The target is triosephosphate isomerase from Stramenopiles.

Target sequence: MARKFLIGGNWKCNGTRENVAALVEVLNEGGEFPDNAEVVVAPPSIFLQTVKDTIRPDIKVSTQNVGKNVRPGAYTGELCASMIKDFGVEWVITGHSERRVGFGCAGESSDLIAEKSKVALDCGLNVIMCIGESLAVREANQTLELVLEDHMAAFLKTLEEADWSRVVVAYEPVWAIGTGVTASPAQAQEVHSAIRAWVGEKVSPAVAESLRIIYGGSVKSSNAAELATCPDIDGFLVGGASLKPDFVDIIKAVEGK

Starting binder sequence: VDLIKVLAEKTRQIAAKFGVTAEEAEQFRLQFGDDIFGAENGELDPELMASLSPREQDMLRDFLEMHRETARLQAEQEREARQ

Computed backbone of the complex, before any changes:
């Protein structure tokens, strides 16, 4: 049984009431999506209600983060996983590269990201867990050491085997963000394949076979179809193009793949 | 391989030009990565540019030029590999 593609649209910190309504209208009018594509969008928190209430039912909504707190309480500003679930959102993103970097402040550690992910999974949420290496790490030829033995290892240490059924891993080659260089399909496939092999060895062959591993580098309508031919690329986590009508083209690019 | 080295060298050059670390330059690039990507074949958003200091505007223009140059190099390498 082939893994279903997941096409995630991370809106990041963008939008006004007007832009969001317009984007929702574009998505709602996008026509029939491929049968093999699952679509998730992650609006800013203040727009979650509007998007959830107005978007077509075959597009699911995600938060862009989750708090590590197990329950509500003295966590001013955090998105508590149980409150997200109660709200009716089924997806969260953890460990996005921007959060790992930290916006000019201390970034989130792999241990914190694993902790947040476990809390969300325990509440029955689905989690897009982001991993990926910086330009410095890639230049030093340390991609797999970091991605497997730091990022993925933190999840292995923290998650139970059953948890992996609600996980999607997003590989973000951080060096490709805003650089004009995309990972070639072969480069992306190499890392995706290594992640799957590692999961097969460290968790189980069954989890490796079912785990969706999506590509989060620079994805646009012109390269999505070729990337989707890679056996170990199970979709995309799309940034800037997810704010444009191009996102519909990216979704449709996986048809027949 | 070569493109990663080119990116790293250009990032260090931009960092030196603006008196920041390579890490700070990378953080700036990441902050505006979607805007850079969106401007590959056009212009940076005028409202964004108006919100930035002159130094930030210059730095962002340099990263856009880096993006365009490396996209061109990658496309050339891909064409040569198919021949």
């Amino acid at each position: 049984m082939a893994r279903k593609f997941l096409i995630g649209g991370n809106w990041k910190c963008n939008g006004t009431r007007e832009n969001v309504a317009a984007l929702v209208e574009v998505l709602n009018e996008g026509g029939e999506f491929p049968d093999n594509a699952e679509v998730v969008v992650a609006p800013p928190s203040i727009f979650l209600q509007t998007v959830k209430d107005t978007i077509r039912p075959d597009i699911k909504v995600s938060t862009q983060n989750v708090g590590k707190n197990v329950r509500p309480g003295a966590y001013t500003g955090e998105l508590c996983a149980s409150m997200i679930k109660d709200f009716g959102v089924e997806w969260v993103i953890t460990g996005h590269s921007e959060r790992r970097v930290g916006f000019g402040c201390a970034g989130e550690s792999s241990d914190l990201i694993a902790e947040k992910s476990k809390v969300a999974l325990d509440c029955g949420l689905n989690v897009i867990m982001c991993i990926g290496e910086s330009l410095a790490v890639r230049e030093a030829n340390q991609t797999l050491e970091l991605v497997l033995e730091d990022h993925m290892a933190a999840f292995l240490k923290t998650l139970e085997e059953a948890d992996w059924s609600r996980v999607v891993v997003a590989y973000e080659p951080v060096w490709a963000i805003g650089t004009g260089v995309t990972a070639s399909p072969a480069q992306a496939q190499e890392v995706h394949s290594a992640i799957r092999a590692w999961v097969g060895e460290k968790v189980s062959p069954a989890v490796a076979e079912s785990l969706r591993i999506i590509y989060g580098g620079s994805v646009k309508s012109s390269n999505a179809a070729e990337l989707a031919t890679c056996p170990d690329i199970d979709g995309f986590l799309v940034g800037g193009a997810s704010l444009k009508p191009d996102f519909v083209d990216i979704i449709k690019a996986v048809e027949g793949k | 391989v070569d493109l990663i080295k080119v990116l790293a060298e250009k990032t260090r050059q931009i960092a030196a030009k603006f008196g920041v670390t390579a890490e700070e330059a990378e953080q700036f690039r990441l902050q505006f990565g979607d805007d850079i990507f969106g401007a590959e074949n056009g212009e940076l958003d005028p409202e964004l540019m108006a919100s930035l200091s002159p130094r930030e505007q210059d730095m962002l223009r340099d990263f856009l030029e880096m993006h365009r140059e490396t996209a061109r190099l990658q496309a050339e390498q891909e064409r040569e590999a198919r021949q």

All structures and binding effects described here are predicted by computation, not measured in a laboratory.

If the binder's aspartate 34 is changed to serine, predicted binding stays about the same. Asp34, in helix 2, forms a salt bridge with the target's Lys12 and rests against its Gly240. Serine is shorter and uncharged, and only grazes Lys12. The salt bridge seems dispensable in this setting, and the starting sequence remains the working design.

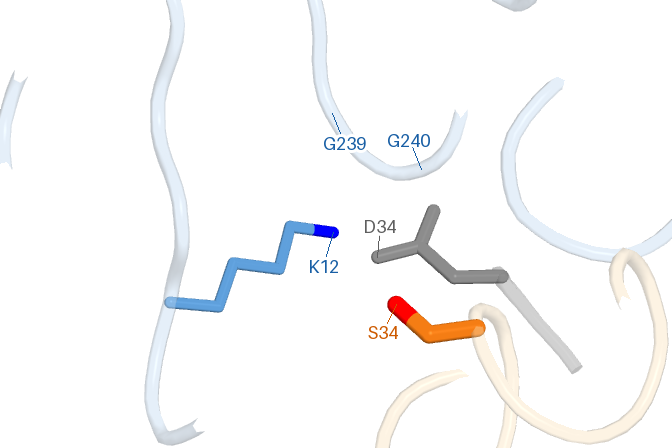
Aspartate 34 to serine beside the target's Lys12, Gly239 and Gly240, with the old side chain gray, the new one orange and target residues blue. Dashes in these pictures mark polar contacts in a single prediction; only those that persist from model to model count as bonds in the text.

Mutating isoleucine 36 to leucine leaves the binder's predicted hold tighter. Both side chains lie against Gly178 in a target loop, but leucine branches farther from the backbone, which may suit that spot better. The binder's His67 also gains contact with Gly178, including a hydrogen bond to its backbone, although binder Asp34 now sits near the like-charged target Glu98. This mutant becomes the working design.

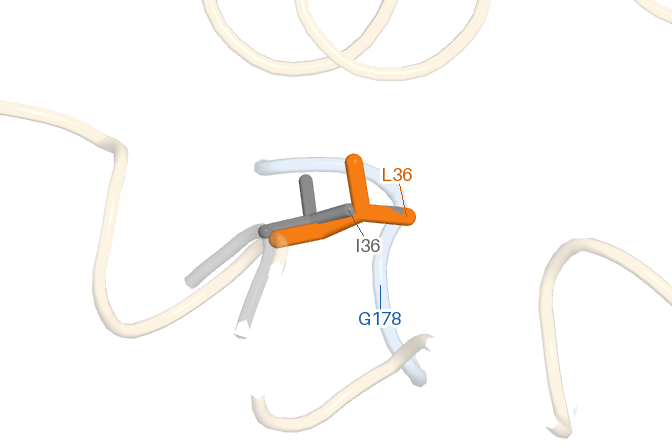
Isoleucine 36 to leucine, with the target's Gly178.

Swapped into the working design, alanine 8 to lysine and glycine 33 to arginine severely impair predicted binding. Ala8, in helix 1, normally touches the target's Leu135 and Glu139, while Gly33 brushes its Ile177 and Gly178. The mutant cannot be placed on the target with confidence, so its contacts are unknown. Long, charged side chains may crowd these sites, but neither mutation can be blamed alone. Both are dropped.

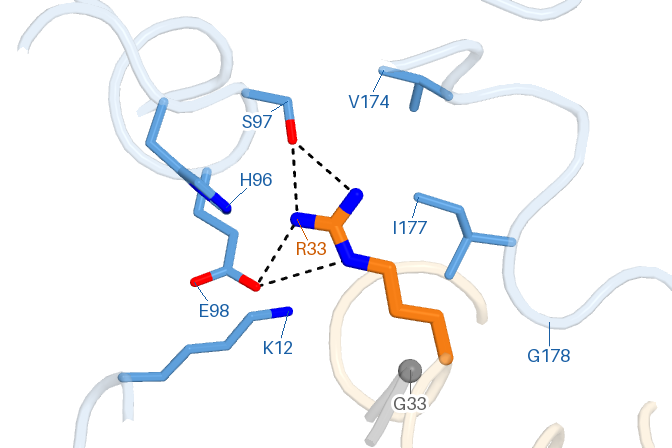
Glycine 33 to arginine, with target residues including Lys12, Glu98, Ile177 and Gly178.

If glutamate 26 to asparagine and arginine 29 to phenylalanine are introduced, binding is expected to weaken. The original helix 2 residues hydrogen-bond to the target backbone, Glu26 at Leu135 and Arg29 at Ile177. Asn26 hardly reaches Leu135, and Phe29 still covers the target's Gly178 and Thr179 but has no side-chain donor. Losing those bonds, along with target contacts from binder Leu7 and Leu36, probably outweighs small gains elsewhere. The pair is discarded.

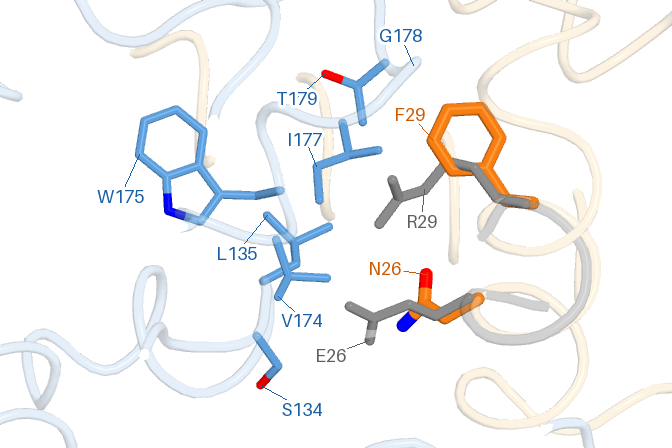
Glutamate 26 to asparagine and arginine 29 to phenylalanine, with target residues including Leu135, Ile177, Gly178 and Thr179.

Changing leucine 30 to tryptophan loosens the modelled hold. Leu30, in helix 2, nestles against the target's hydrophobic Val174 and Ile177. Tryptophan keeps those partners, reaches the target's Val101 and hydrogen-bonds to the backbone of Val174. These added contacts do not explain the loss, though the bulky ring may fit with some strain. Leucine stays.

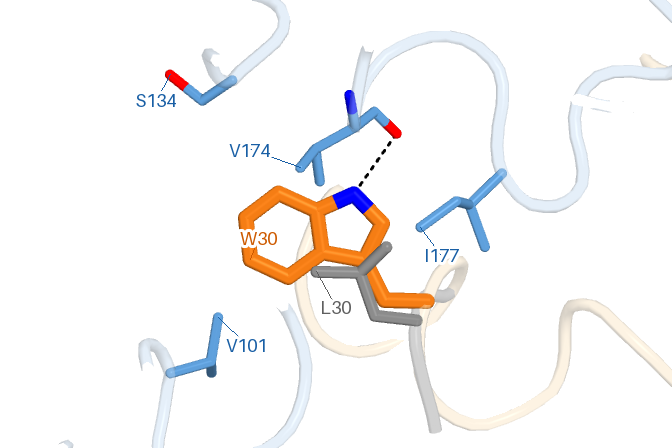
Leucine 30 to tryptophan, with the target's Val101, Ser134, Val174 and Ile177.

Together, leucine 36 to threonine and phenylalanine 37 to aspartate boost predicted binding. Thr36 stays against the target's Gly178. Phe37 lies on the target's Lys220, Gly240 and Ala241, whereas Asp37 gives these up and hydrogen-bonds to the Gly178 backbone. Binder His67 loses its own bond there, and binder Leu30 reaches target Val101. A carboxylate plausibly suits exposed loop backbone, but the credit belongs to the pair, and both mutations enter the working design.

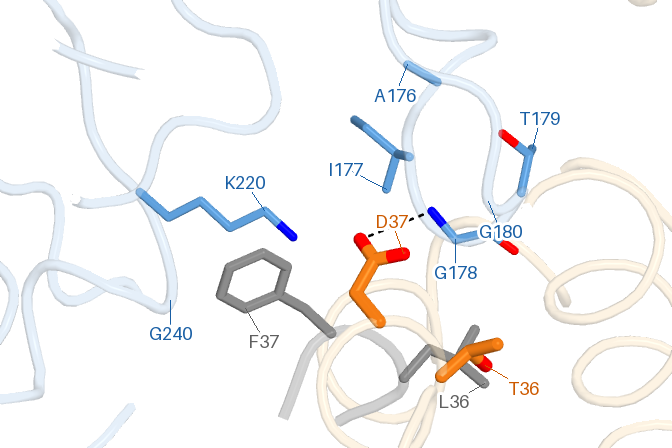
Leucine 36 to threonine and phenylalanine 37 to aspartate, with target residues including Gly178, Lys220 and Gly240.

If aspartate 62 becomes serine, computed binding is essentially unchanged. Neither residue at this helix 4 position makes lasting contact with the target, which probably explains why removing the charge matters so little. The working design keeps Asp62.

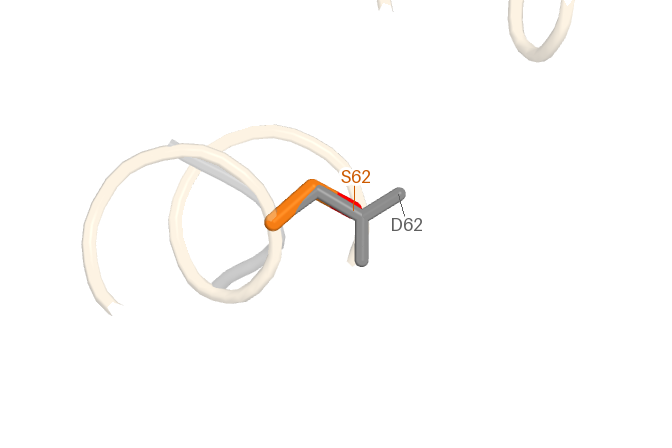
Aspartate 62 to serine, with no target residue near enough to be drawn.

Aspartate 34 to serine, now made alongside Thr36 and Asp37, leaves the predicted hold looser. Serine again forfeits the salt bridge and only skims the target's Lys12. Relief from the nearby negative charge of target Glu98 does not appear to compensate, nor do added contacts from binder Thr36 and Asp37 to target Gly178. Since the same mutation is neutral in the starting sequence, the bridge's value seems to depend on its surroundings. Asp34 is retained.

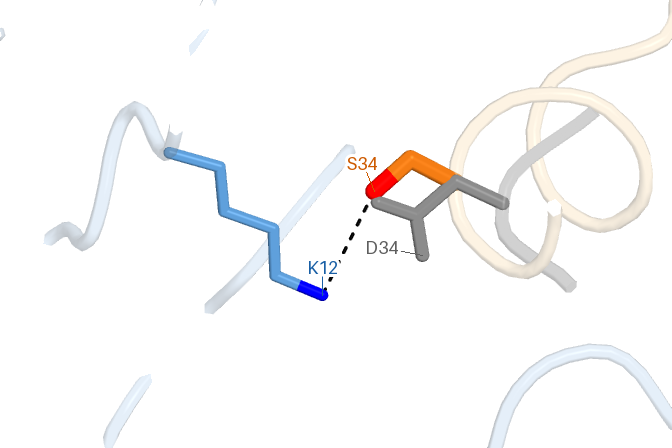
Aspartate 34 to serine, with the target's Lys12.

In the working design, alanine 71 to valine and glutamine 74 to glutamate impair modelled binding. Both positions lie in helix 4. Val71 touches the target's Gly180 just as alanine does. Gln74 leans on the target's Val181 and hydrogen-bonds to the backbone of its Thr182, whereas Glu74 still bonds to Thr182 but leaves Val181. The lost contact, the added charge or valine's poorer fit in a helix could each contribute. Neither mutation is kept.

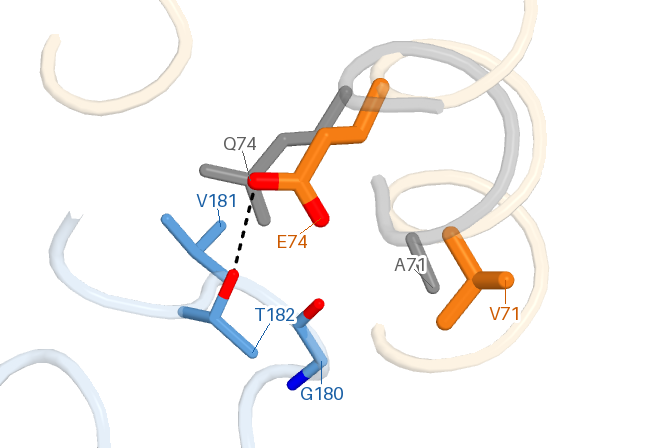
Alanine 71 to valine and glutamine 74 to glutamate, with the target's Gly180, Val181 and Thr182.

If leucine 30 to glutamine and histidine 67 to lysine are introduced, predicted binding weakens. Gln30 sets a polar group against the target's Val174 and Ile177 and loses its Val101. Lys67, in helix 4, still runs along target Gly178, Thr179 and Gly180, but lacks histidine's hydrogen bond to the Gly180 backbone. Binder Asp37 also loses its bond to Gly178. Poorer hydrophobic matching and lost backbone bonds may both matter, and the mutant is set aside.

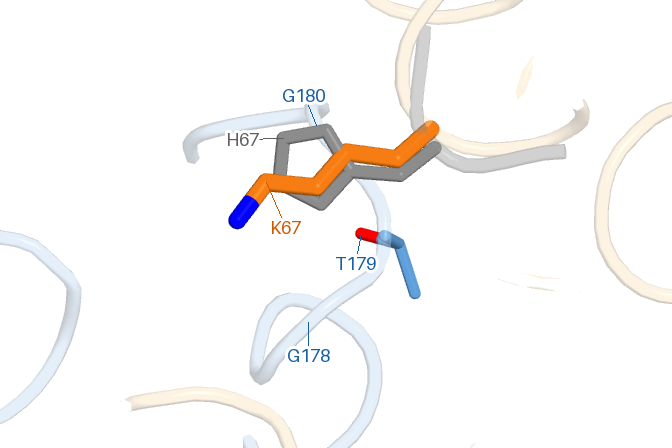
Histidine 67 to lysine, with the target's Gly178, Thr179 and Gly180.

Leucine 7 to proline leaves the binder with a looser computed grip. From helix 1, Leu7 spans the target's Leu135, Thr179 and Val181. Proline no longer reaches Val181, and binder His67 loses its hydrogen bond to target Gly180. Because proline lacks a backbone amide hydrogen, it may also distort the helix. Leu7 remains.

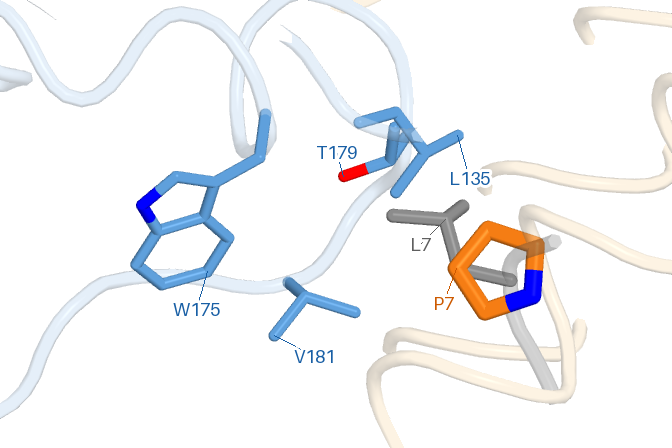
Leucine 7 to proline, with the target's Leu135, Trp175, Thr179 and Val181.

Substituted into the working design, alanine 8 to tyrosine makes little difference to predicted binding. The ring keeps alanine's contacts with Leu135 and Glu139 on a target helix and extends to Ala136. Binder Arg29 gains a hydrogen bond to the backbone of target Val174, but binder Arg12 loses its salt bridge to Glu139. Position 8 apparently has room for bulk, with gains and losses roughly cancelling. Alanine stays.

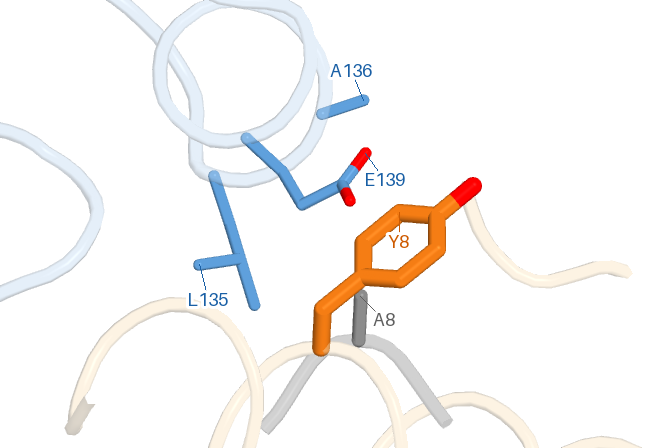
Alanine 8 to tyrosine, with the target's Leu135, Ala136 and Glu139.

If isoleucine 4 and glutamine 74 both become tryptophan, binding is expected to weaken sharply. Ile4, in helix 1, fits among the target's Leu135, Arg138, Glu139 and Trp175. Trp4 trades the hydrophobic Leu135 and Trp175 for the target's polar Gln187, suggesting it is too large for that niche. Trp74 touches target Val181 and Ser184 but gives up the hydrogen bond to the Thr182 backbone. Either loss could be responsible, and both mutations are dropped.

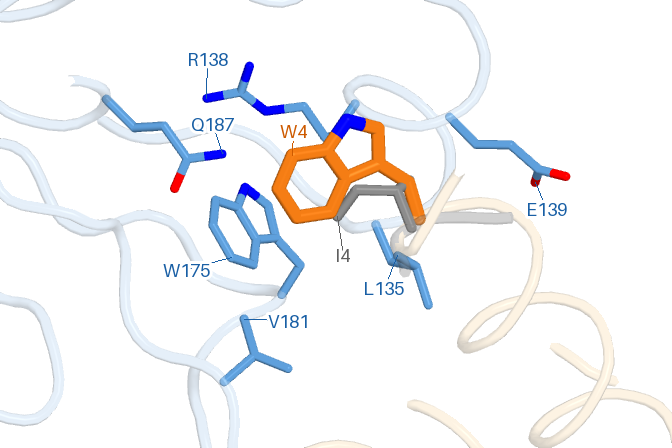
Isoleucine 4 to tryptophan, with target residues including Leu135, Arg138, Glu139, Trp175 and Gln187.

Glycine 33 to glutamate with methionine 66 to phenylalanine leaves the predicted hold much looser. Unlike glycine, Glu33 presses on the target's Ile177 and forms a salt bridge with its Lys12, but it also approaches the negative target Glu98, and binder Asp34 loses its own bridge to Lys12. Phe66 touches target Thr179, as methionine does. Both mutants that replace Gly33 fare very poorly, hinting that space there is tight, although each carries another mutation. The working design is unchanged.

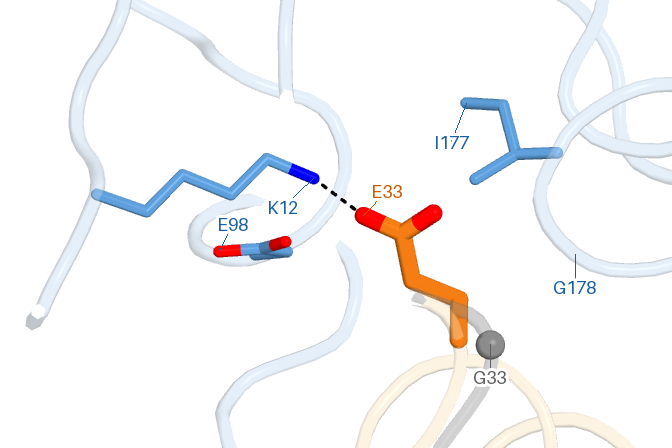
Glycine 33 to glutamate, with the target's Lys12, Glu98, Ile177 and Gly178.

Swapped in together, threonine 36 to leucine and glutamate 80 to arginine boost computed binding. Leu36 meets the target's Gly178 as threonine does, while position 80, in helix 4, has no persistent target contact with either side chain. Binder Leu30 loses touch with target Val101. The contacts do not explain the gain, which could reflect leucine's larger nonpolar surface or the shift in overall charge. Both mutations are carried forward.

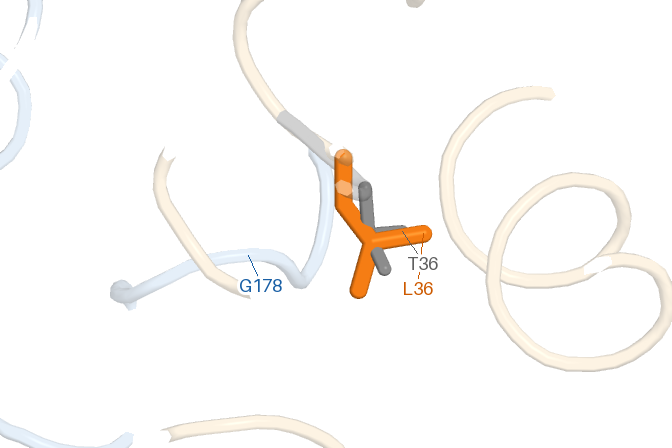
Threonine 36 to leucine, with the target's Gly178.

If leucine 36 to isoleucine and glycine 38 to proline are introduced, predicted binding weakens. Ile36 still touches the target's Gly178, while Pro38 loses glycine's faint contact with target Lys244. The result agrees with the earlier preference for leucine over isoleucine, but a rigid proline could also disturb helix 2. Neither mutation is adopted.

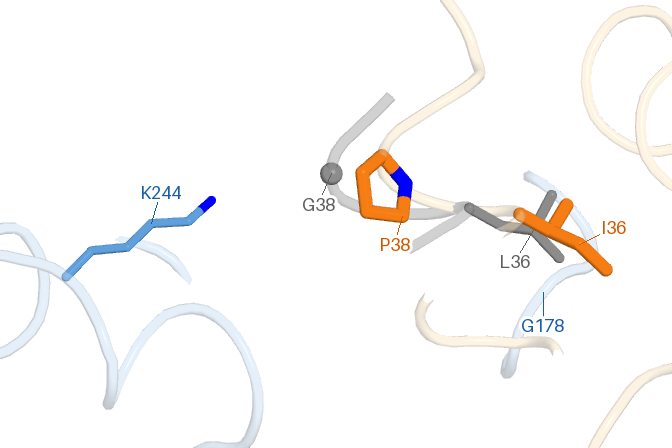
Leucine 36 to isoleucine and glycine 38 to proline, with the target's Gly178 and Lys244.

The best design overall therefore differs from the start by isoleucine 36 to leucine, phenylalanine 37 to aspartate and glutamate 80 to arginine. It is predicted to bind far better than the starting sequence, and its interface is modelled with confidence.

Final binder sequence: VDLIKVLAEKTRQIAAKFGVTAEEAEQFRLQFGDDLDGAENGELDPELMASLSPREQDMLRDFLEMHRETARLQAEQERRARQ

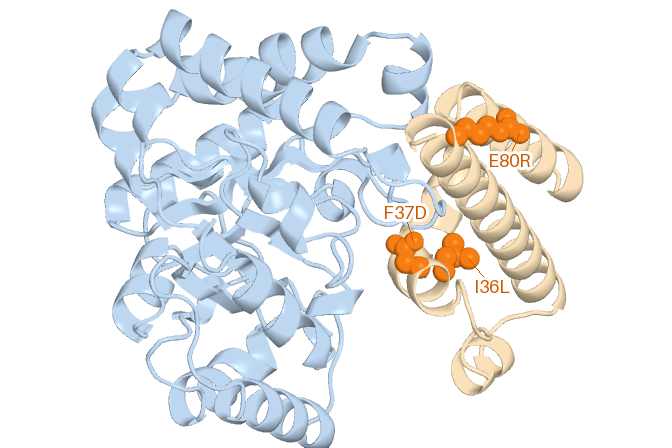
The whole final complex, with the target pale blue, the binder pale orange and the side chains that differ from the start as orange spheres.

The predictions favor a binder that surrounds the target loop from Ile177 to Thr182 and offers hydrogen bonds to its backbone. The binder's Arg29, Asp37, His67, Thr70 and Gln74 supply these, while leucine is preferred to isoleucine at position 36, against target Gly178. Medium-sized aliphatic side chains suit the hydrophobic surfaces nearby: binder Ile4 and Leu7 around target Leu135, and binder Leu30 against target Val174 and Ile177. An aspartate at binder position 34, paired with target Lys12, is worth keeping, though its value depends on context. Binder positions 8 and 62 tolerate tyrosine and serine, respectively, without benefit.

The predictions disfavor tryptophan at binder position 30 and proline at 7. With less certainty, because the mutations come in pairs, they also argue against tryptophan at 4, glutamine at 30, proline at 38, long charged replacements for Gly33, and changes that sacrifice the backbone hydrogen bonds made from positions 26, 29, 67 and 74.